# A helical minibinder against UPF0102 protein BA177_14225

The starting design was a 94-residue minibinder that laid its second and third helices against the gammaproteobacterial UPF0102 protein BA177_14225, or possibly one domain of it. All structures and binding outcomes described here were computed, and none was measured at the bench.

Target sequence: MPLPAHLKRGAEAENYALSWLRRHKLQCLARNIRSRFGEIDLVMEDGRTIVFVEVRYRGANNRLSAAQSVDHRKQHKLTLTASWYLARNPSLQHRPVRFDVVAIDGRSADRSALQWIKDAFRPGA

Starting design: NLFEKALEILEKLVEEIKDRDDPEFKEIVEILKSAIKYLRKLIKETEGLSEEEEEELEEKHESFLRYLYAIRAYVIEKLPEEESGGEEEEEEEE

Computed backbone of the complex, before any changes:
């Protein structure tokens, strides 16, 4: 499915990423969870695995961000927020967990504008 | 087993930070308390498992354990550094 040509805002990018993940059989558990440490855009379920998703929107004023790799500080914030969520949802603590990134290039109209990077980083590695 | 080792480490971490007046540490203590409760459940589940079954349960919880150790790393990074006296750890072998 091609990326909508009018997709210009981060909020629209998040909705598009959610729809994309749903078409790939992931179920949404929560959106925009926030903790004292940071926030996570989507919490999804892929079979038994709990998937924390960071949605990145690359607009005109963003380079393809050499910082697109999740740096050490960002990894800490995401890890703490995920752990906070799991602590508040104890029935999920037995489930495998991973972090994915969905990167959307708002300037591109073809399907290559969305990249789904599974298991983008591993906390404590 | 790995759950017992993690439990000991996290209990010490909670003791280290629970009385500090830091809003982040207060939230981390709540996260750690939930994890400790689950670790105790896991440790009880390992009673009666074969060595192979125990290793399999540990492997299934690899990401859970990794997240816990990442939290500890964050806390250690935030703790005030010890003054010039440095940190002395005794290594005892045999």
């Amino acid at each position: 499915m091609p990326l909508p040509a009018h997709l210009k805002r981060g909020a629209e990018a998040e909705n598009y990423a959610l729809s994309w993940l749903r078409r790939h059989k992931l179920q949404c558990l929560a959106r925009n969870i926030r903790s004292r440490f940071g926030e996570i855009d989507l919490v999804m379920e892929d079979g038994r695995t709990i998937v924390f998703v960071e949605v990145r929107y690359r607009g005109a004023n963003n380079r393809l961000s050499a910082a697109q790799s999740v740096d050490h500080r960002k990894q800490h914030k995401l890890t703490l927020t995920a752990s906070w969520y799991l602590a508040r949802n104890p029935s999920l603590q037995h489930r495998p967990v991973r972090f994915d990134v969905v990167a959307i290039d708002g300037r591109s109209a073809d399907r290559s504008a969305l990249q789904w990077i599974k298991d983008a980083f591993r906390p404590g590695a | 087993n790995l759950f017992e080792k993690a439990l000991e480490i996290l209990e010490k971490l909670v003791e280290e930070i629970k009385d500090r007046d830091d809003p982040e540490f207060k939230e981390i203590v709540e996260i750690l308390k939930s994890a400790i409760k689950y670790l105790r459940k896991l440790i009880k589940e390992t009673e009666g498992l074969s060595e192979e079954e125990e290793e399999e349960l540990e492997e299934k919880h690899e990401s859970f354990l990794r997240y816990l150790y990442a939290i500890r790393a964050y806390v250690i990074e935030k703790l005030p550094e010890e003054e010039s006296g440095g940190e002395e750890e005794e290594e005892e072998e045999e």

On binder helix 2, Glu24, Glu27 and Ile28 gathered around target Phe37, while Ile31 rested on target Ser83, Trp84 and Ala87. On helix 3, Ser63 hydrogen-bonded to the backbone of target Val97, Tyr67 lay against target Thr79, Val97, Phe99 and Pro123, and Ile71 and Tyr74 shared target Leu80.

Each step altered the parent, meaning the best design up to that point. Residues belong to the binder unless marked as the target's.

## The two contact helices

Step 1 combined p.Glu24Leu and p.Tyr74Asn, a pair best regarded as a large downgrade to predicted binding. In the parent, Glu24 lay against target Arg36 and Phe37, and Tyr74 covered target His76 and Leu80. The variant could not be placed reliably on the target. Losing either the charge beside the arginine or the broad aromatic ring could have been responsible.

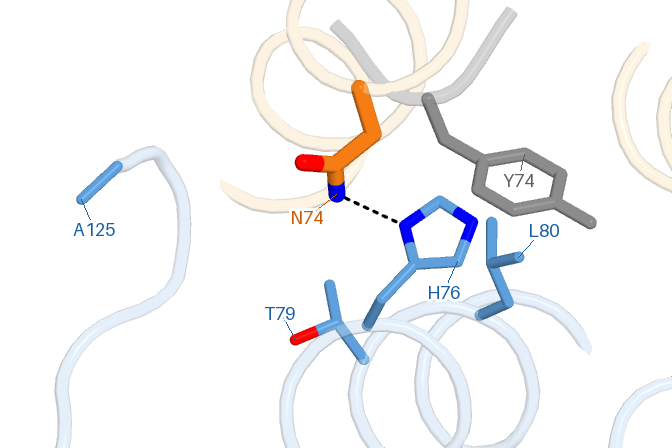
The p.Tyr74Asn substitution near target His76, Thr79, Leu80 and Ala125, with the old side chain gray, the new one orange and target residues blue. Dashes in these pictures mark polar contacts in a single prediction; only those that persist from model to model count as bonds in the text.

Step 2 modeled p.Ile31Lys with p.Ser63Tyr, which appeared to impair binding severely. No trustworthy complex emerged. Lysine brought a charge to the largely nonpolar patch around target Trp84, and tyrosine replaced the small hydroxyl side chain that had reached the target Val97 backbone. Both were plausible liabilities.

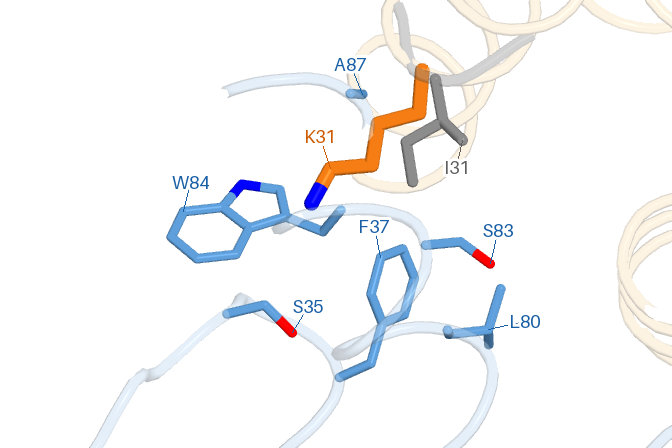
The p.Ile31Lys substitution, overlaid on the parent's pose, with target Phe37, Leu80, Ser83, Trp84 and Ala87.

The p.Ala70Gln mutant of step 3 was expected to bind far less avidly than the parent. Ala70, on helix 3, had sat against target Pro123, and with glutamine there the binding mode became uncertain. This lone substitution suggested that the site had little room for a longer side chain.

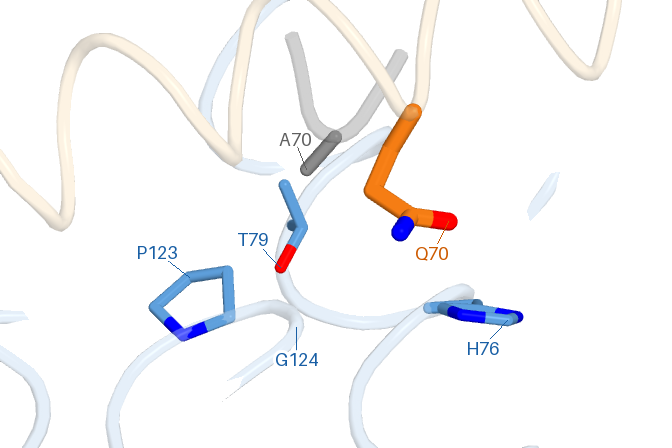
The p.Ala70Gln substitution with target His76, Thr79, Pro123 and Gly124.

## Around target His76, Arg122 and Trp84

In step 4, p.Glu77Tyr was predicted to come out far behind the parent. Glu77, on helix 3, had only grazed target His76, whereas tyrosine formed a hydrogen bond to target Arg73. That contact did not explain the decline, although an acid may have suited this basic neighborhood better.

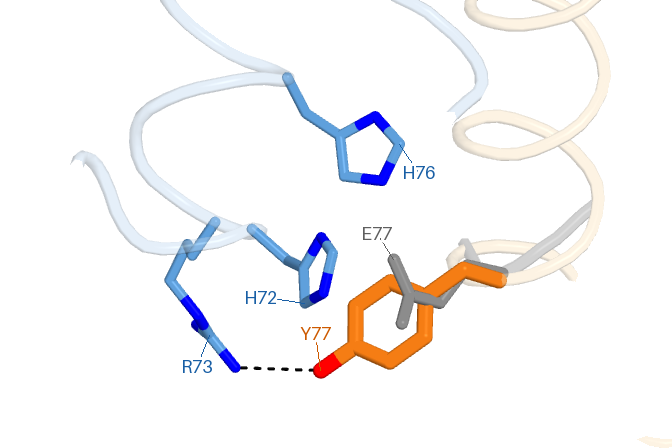
The p.Glu77Tyr substitution with target His72, Arg73 and His76.

For step 5, calculations indicated that p.Ile31Lys with p.Arg66Leu strongly disfavored complex formation. The variant's position was unresolved. Arg66, on helix 3, had leaned on target Arg122 and Pro123 despite the adjacent positive charge. Any relief of that repulsion was not enough to offset the lost arginine packing, the lysine at position 31, or both.

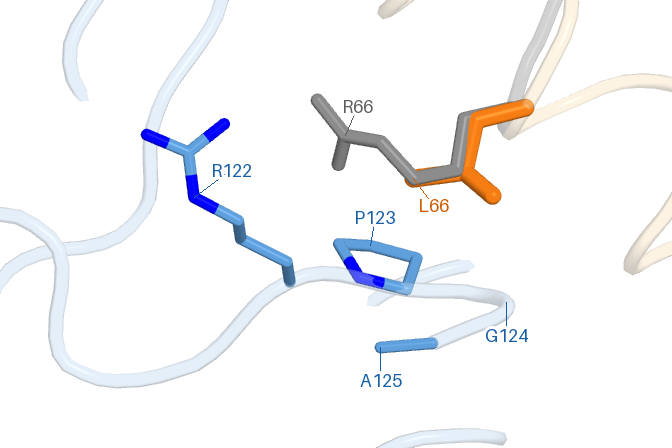
The p.Arg66Leu substitution, superimposed on the parent's pose, with target Arg122, Pro123, Gly124 and Ala125.

Step 6 introduced p.Glu27Ile and p.Ile71Met, and the modeled grip on the target loosened sharply. Glu27 had touched target Phe37, hydrogen-bonded to target Trp84 and formed a salt bridge with target Arg88. Isoleucine, incapable of either polar interaction, met only target Arg36. Met71 kept target Ser83 but let go of target Leu80. Elsewhere, Phe64 settled against target Gln93 and Ser34 lost its packing on target Ala87.

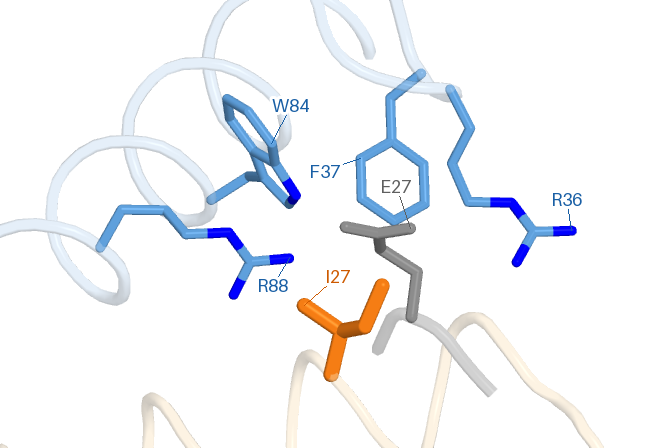
The p.Glu27Ile substitution with target Arg36, Phe37, Trp84 and Arg88.

Step 7 paired p.Lys60Arg with p.Ala73Glu on helix 3, which amounted to an upgrade to predicted binding. Position 60 had no persistent target contact before or after. Ala73 had none either, but the longer glutamate reached target His76, adding an acid to a basic area. That offered a possible explanation, though neither substitution was tried alone. Both were carried forward.

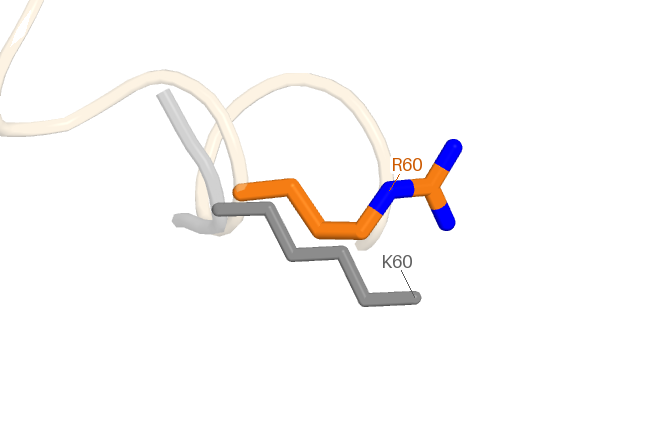
The p.Lys60Arg substitution, with no target residue near enough to be drawn.

## The patch at target Phe37 and Leu80

Step 8 modeled p.Glu24Phe, which appeared to weaken binding greatly. Phenylalanine retained target Phe37 but lost target Arg36. Ile31 gained contact with target Phe37, while Ile28 left target Leu80 and the distant Ser63 lost its bond to the target backbone. Exchanging the acid for a ring thus seemed to unsettle both helices.

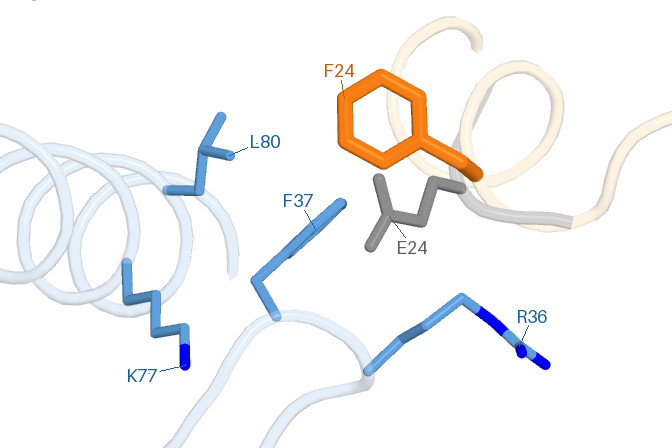
The p.Glu24Phe substitution with target Arg36, Phe37, Lys77 and Leu80.

The step 9 mutant, carrying p.Glu24Tyr and p.Phe64Ile, was expected to bind much less avidly than its parent. Tyr24 preserved contact with target Arg36 and Phe37, and position 64 only brushed target Gln93 with either side chain. The contacts therefore gave no explanation, but every replacement of Glu24 had removed a negative charge beside target Arg36, which may have mattered.

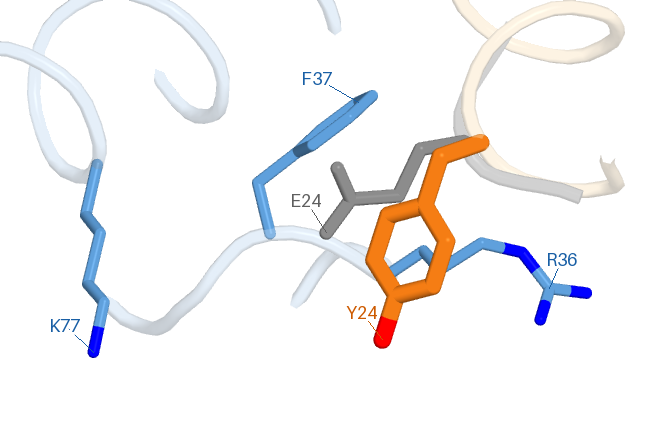
The p.Glu24Tyr substitution with target Arg36, Phe37 and Lys77.

In step 10, p.Ala35Val with p.Ile71Trp was predicted to fall far behind the parent. Position 35, on helix 2, traded a marginal contact with target Gln93 for one with target Ala87. Tryptophan spread from target Leu80 to target Phe37, Ser83 and Trp84, hydrogen-bonding to the serine. Glu27, His61 and Phe64 gained contacts too, but Glu27 lost its hold on target Trp84 and Pro23 left target Arg36. The bulky ring may have won its contacts by displacing helix 2.

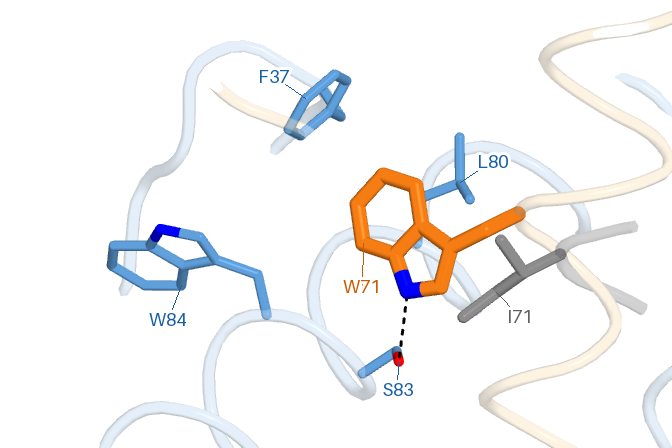
The p.Ile71Trp substitution with target Phe37, Leu80, Ser83 and Trp84.

For step 11, calculations indicated that p.Ile31Leu with p.Arg66Gly heavily disfavored association. No dependable arrangement was found. Leucine altered the shape of the side chain that met target Ser83 and Trp84, while glycine removed the one lying along target Arg122, Pro123 and Gly124 and may have softened helix 3. Their effects could not be separated.

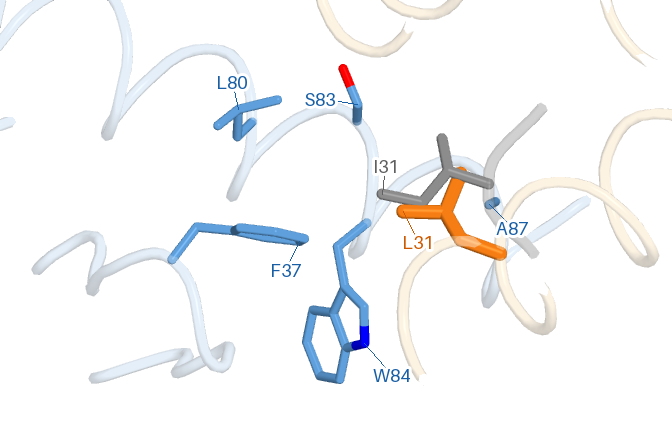
The p.Ile31Leu substitution with target Phe37, Leu80, Ser83, Trp84 and Ala87.

## From target Pro123 to Gln93

With p.Ala70Gly in step 12, the modeled grip tightened. Glycine gave up alanine's contact with target Pro123 and only skimmed target His76, Thr79 and Gly124. However, Tyr67 now reached target Ala82, and Glu77 hydrogen-bonded to target His76. Removing the methyl group probably let helix 3 settle closer, consistent with the poor result for glutamine here. Gly70 was retained.

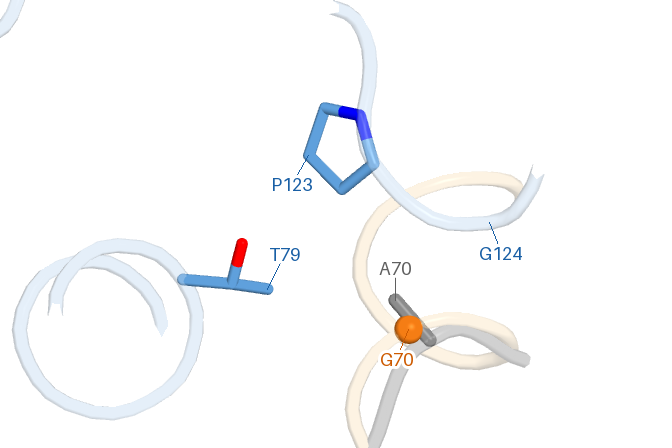
The p.Ala70Gly substitution with target Thr79, Pro123 and Gly124.

Step 13 joined p.Arg60Ile to p.Ser63Val, which amounted to a major downgrade to predicted binding. The variant lacked a credible pose. Isoleucine removed a positive charge near target Arg48, but valine removed the hydroxyl that bonded to the target Val97 backbone. As in step 2, losing that bond was a plausible but unproven cause.

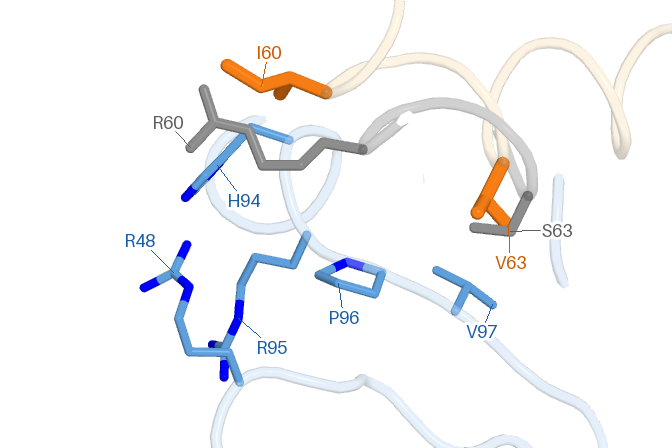
The p.Ser63Val and p.Arg60Ile substitutions with target Arg48, His94, Arg95, Pro96 and Val97.

Step 14 modeled p.Glu27Ile with p.Tyr38Arg, which appeared to impair binding drastically. The docking was again uncertain. Isoleucine could not keep Glu27's hydrogen bond to target Trp84, and arginine put a flexible, charged chain where a ring on helix 2 had rested against target Gln93 and His94. Either might have sufficed.

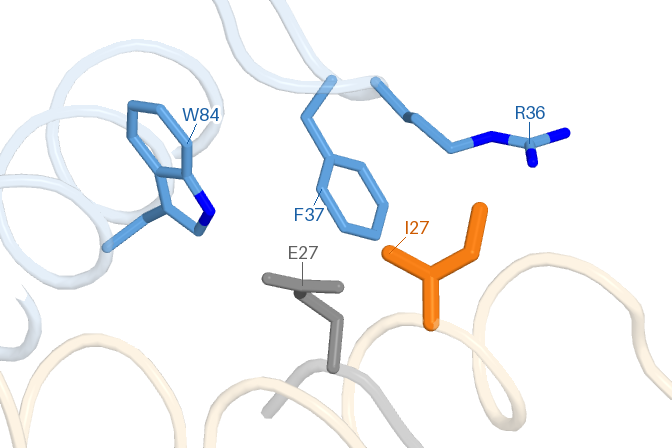
The p.Glu27Ile substitution with target Arg36, Phe37 and Trp84.

The step 15 mutant, bearing p.Phe64Tyr and p.Glu91Asp, was expected to bind more avidly than its parent. Phe64 had scarcely reached target Gln93, whereas tyrosine hydrogen-bonded to it and nestled against both it and target Leu86. Ser34 and Tyr38 gained bonds to the backbones of target Ala87 and His94, respectively, and His61 met target His94. Position 91, in a loop, had no lasting target contact in either form. The added hydroxyl was thus the likelier contributor, though it was not isolated. Both substitutions were kept.

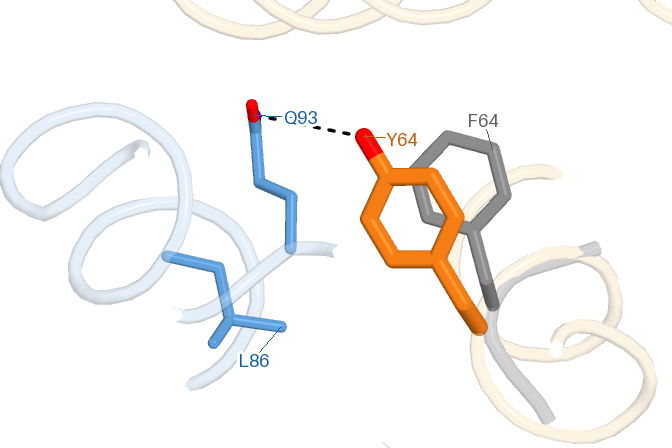
The p.Phe64Tyr substitution with target Leu86 and Gln93.

In step 16, p.Arg66Asn with p.Glu77Asp was predicted to trail the parent by a wide margin. No reliable complex was obtained. Glu77 had hydrogen-bonded to target His72 and His76, which the shorter aspartate may have been unable to reach. Asparagine removed the like charge beside target Arg122, again in a variant that fared poorly.

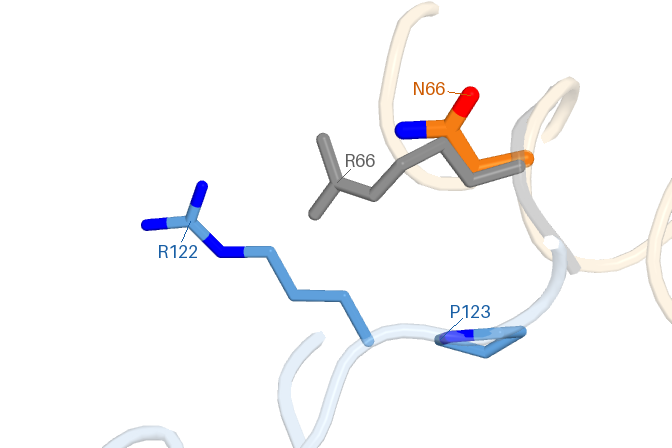
The p.Arg66Asn substitution with target Arg122 and Pro123.

## The assembled interface

The best design was that of step 15, carrying p.Lys60Arg, p.Phe64Tyr, p.Ala70Gly, p.Ala73Glu and p.Glu91Asp. Its interface was modeled with confidence, and its predicted binding far exceeded that of the starting design.

Final design: NLFEKALEILEKLVEEIKDRDDPEFKEIVEILKSAIKYLRKLIKETEGLSEEEEEELEERHESYLRYLYGIREYVIEKLPEEESGGEEEEDEEE

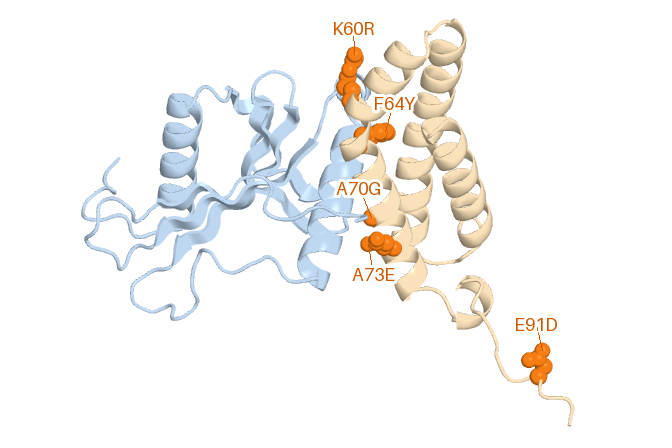
The final complex, with the target pale blue, the binder pale orange and side chains that differ from the start as orange spheres.

The predictions favored a nonpolar core bordered by well-placed polar groups. Ile28, Ile31, Tyr67, Ile71 and Tyr74 covered the target surface around Phe37, Thr79, Leu80 and Trp84. Around them, the preferred design had glutamate at 24 beside target Arg36, at 27 for target Trp84, and at 77 for target His72 and His76. It used serine at 63 for the target Val97 backbone, and Ser34, Tyr38 and Tyr64 for hydrogen bonds around target Gln93. Position 70 did best with no side chain.

The clearest things to avoid, on these predictions, were a long side chain at 70 and aromatic replacements for the acids at 24 and 77. Paired substitutions also argued, less conclusively, against changing the isoleucines at 31 and 71, removing the hydrogen-bonding groups at 27 and 63, or replacing Arg66 merely because it sat near another positive charge.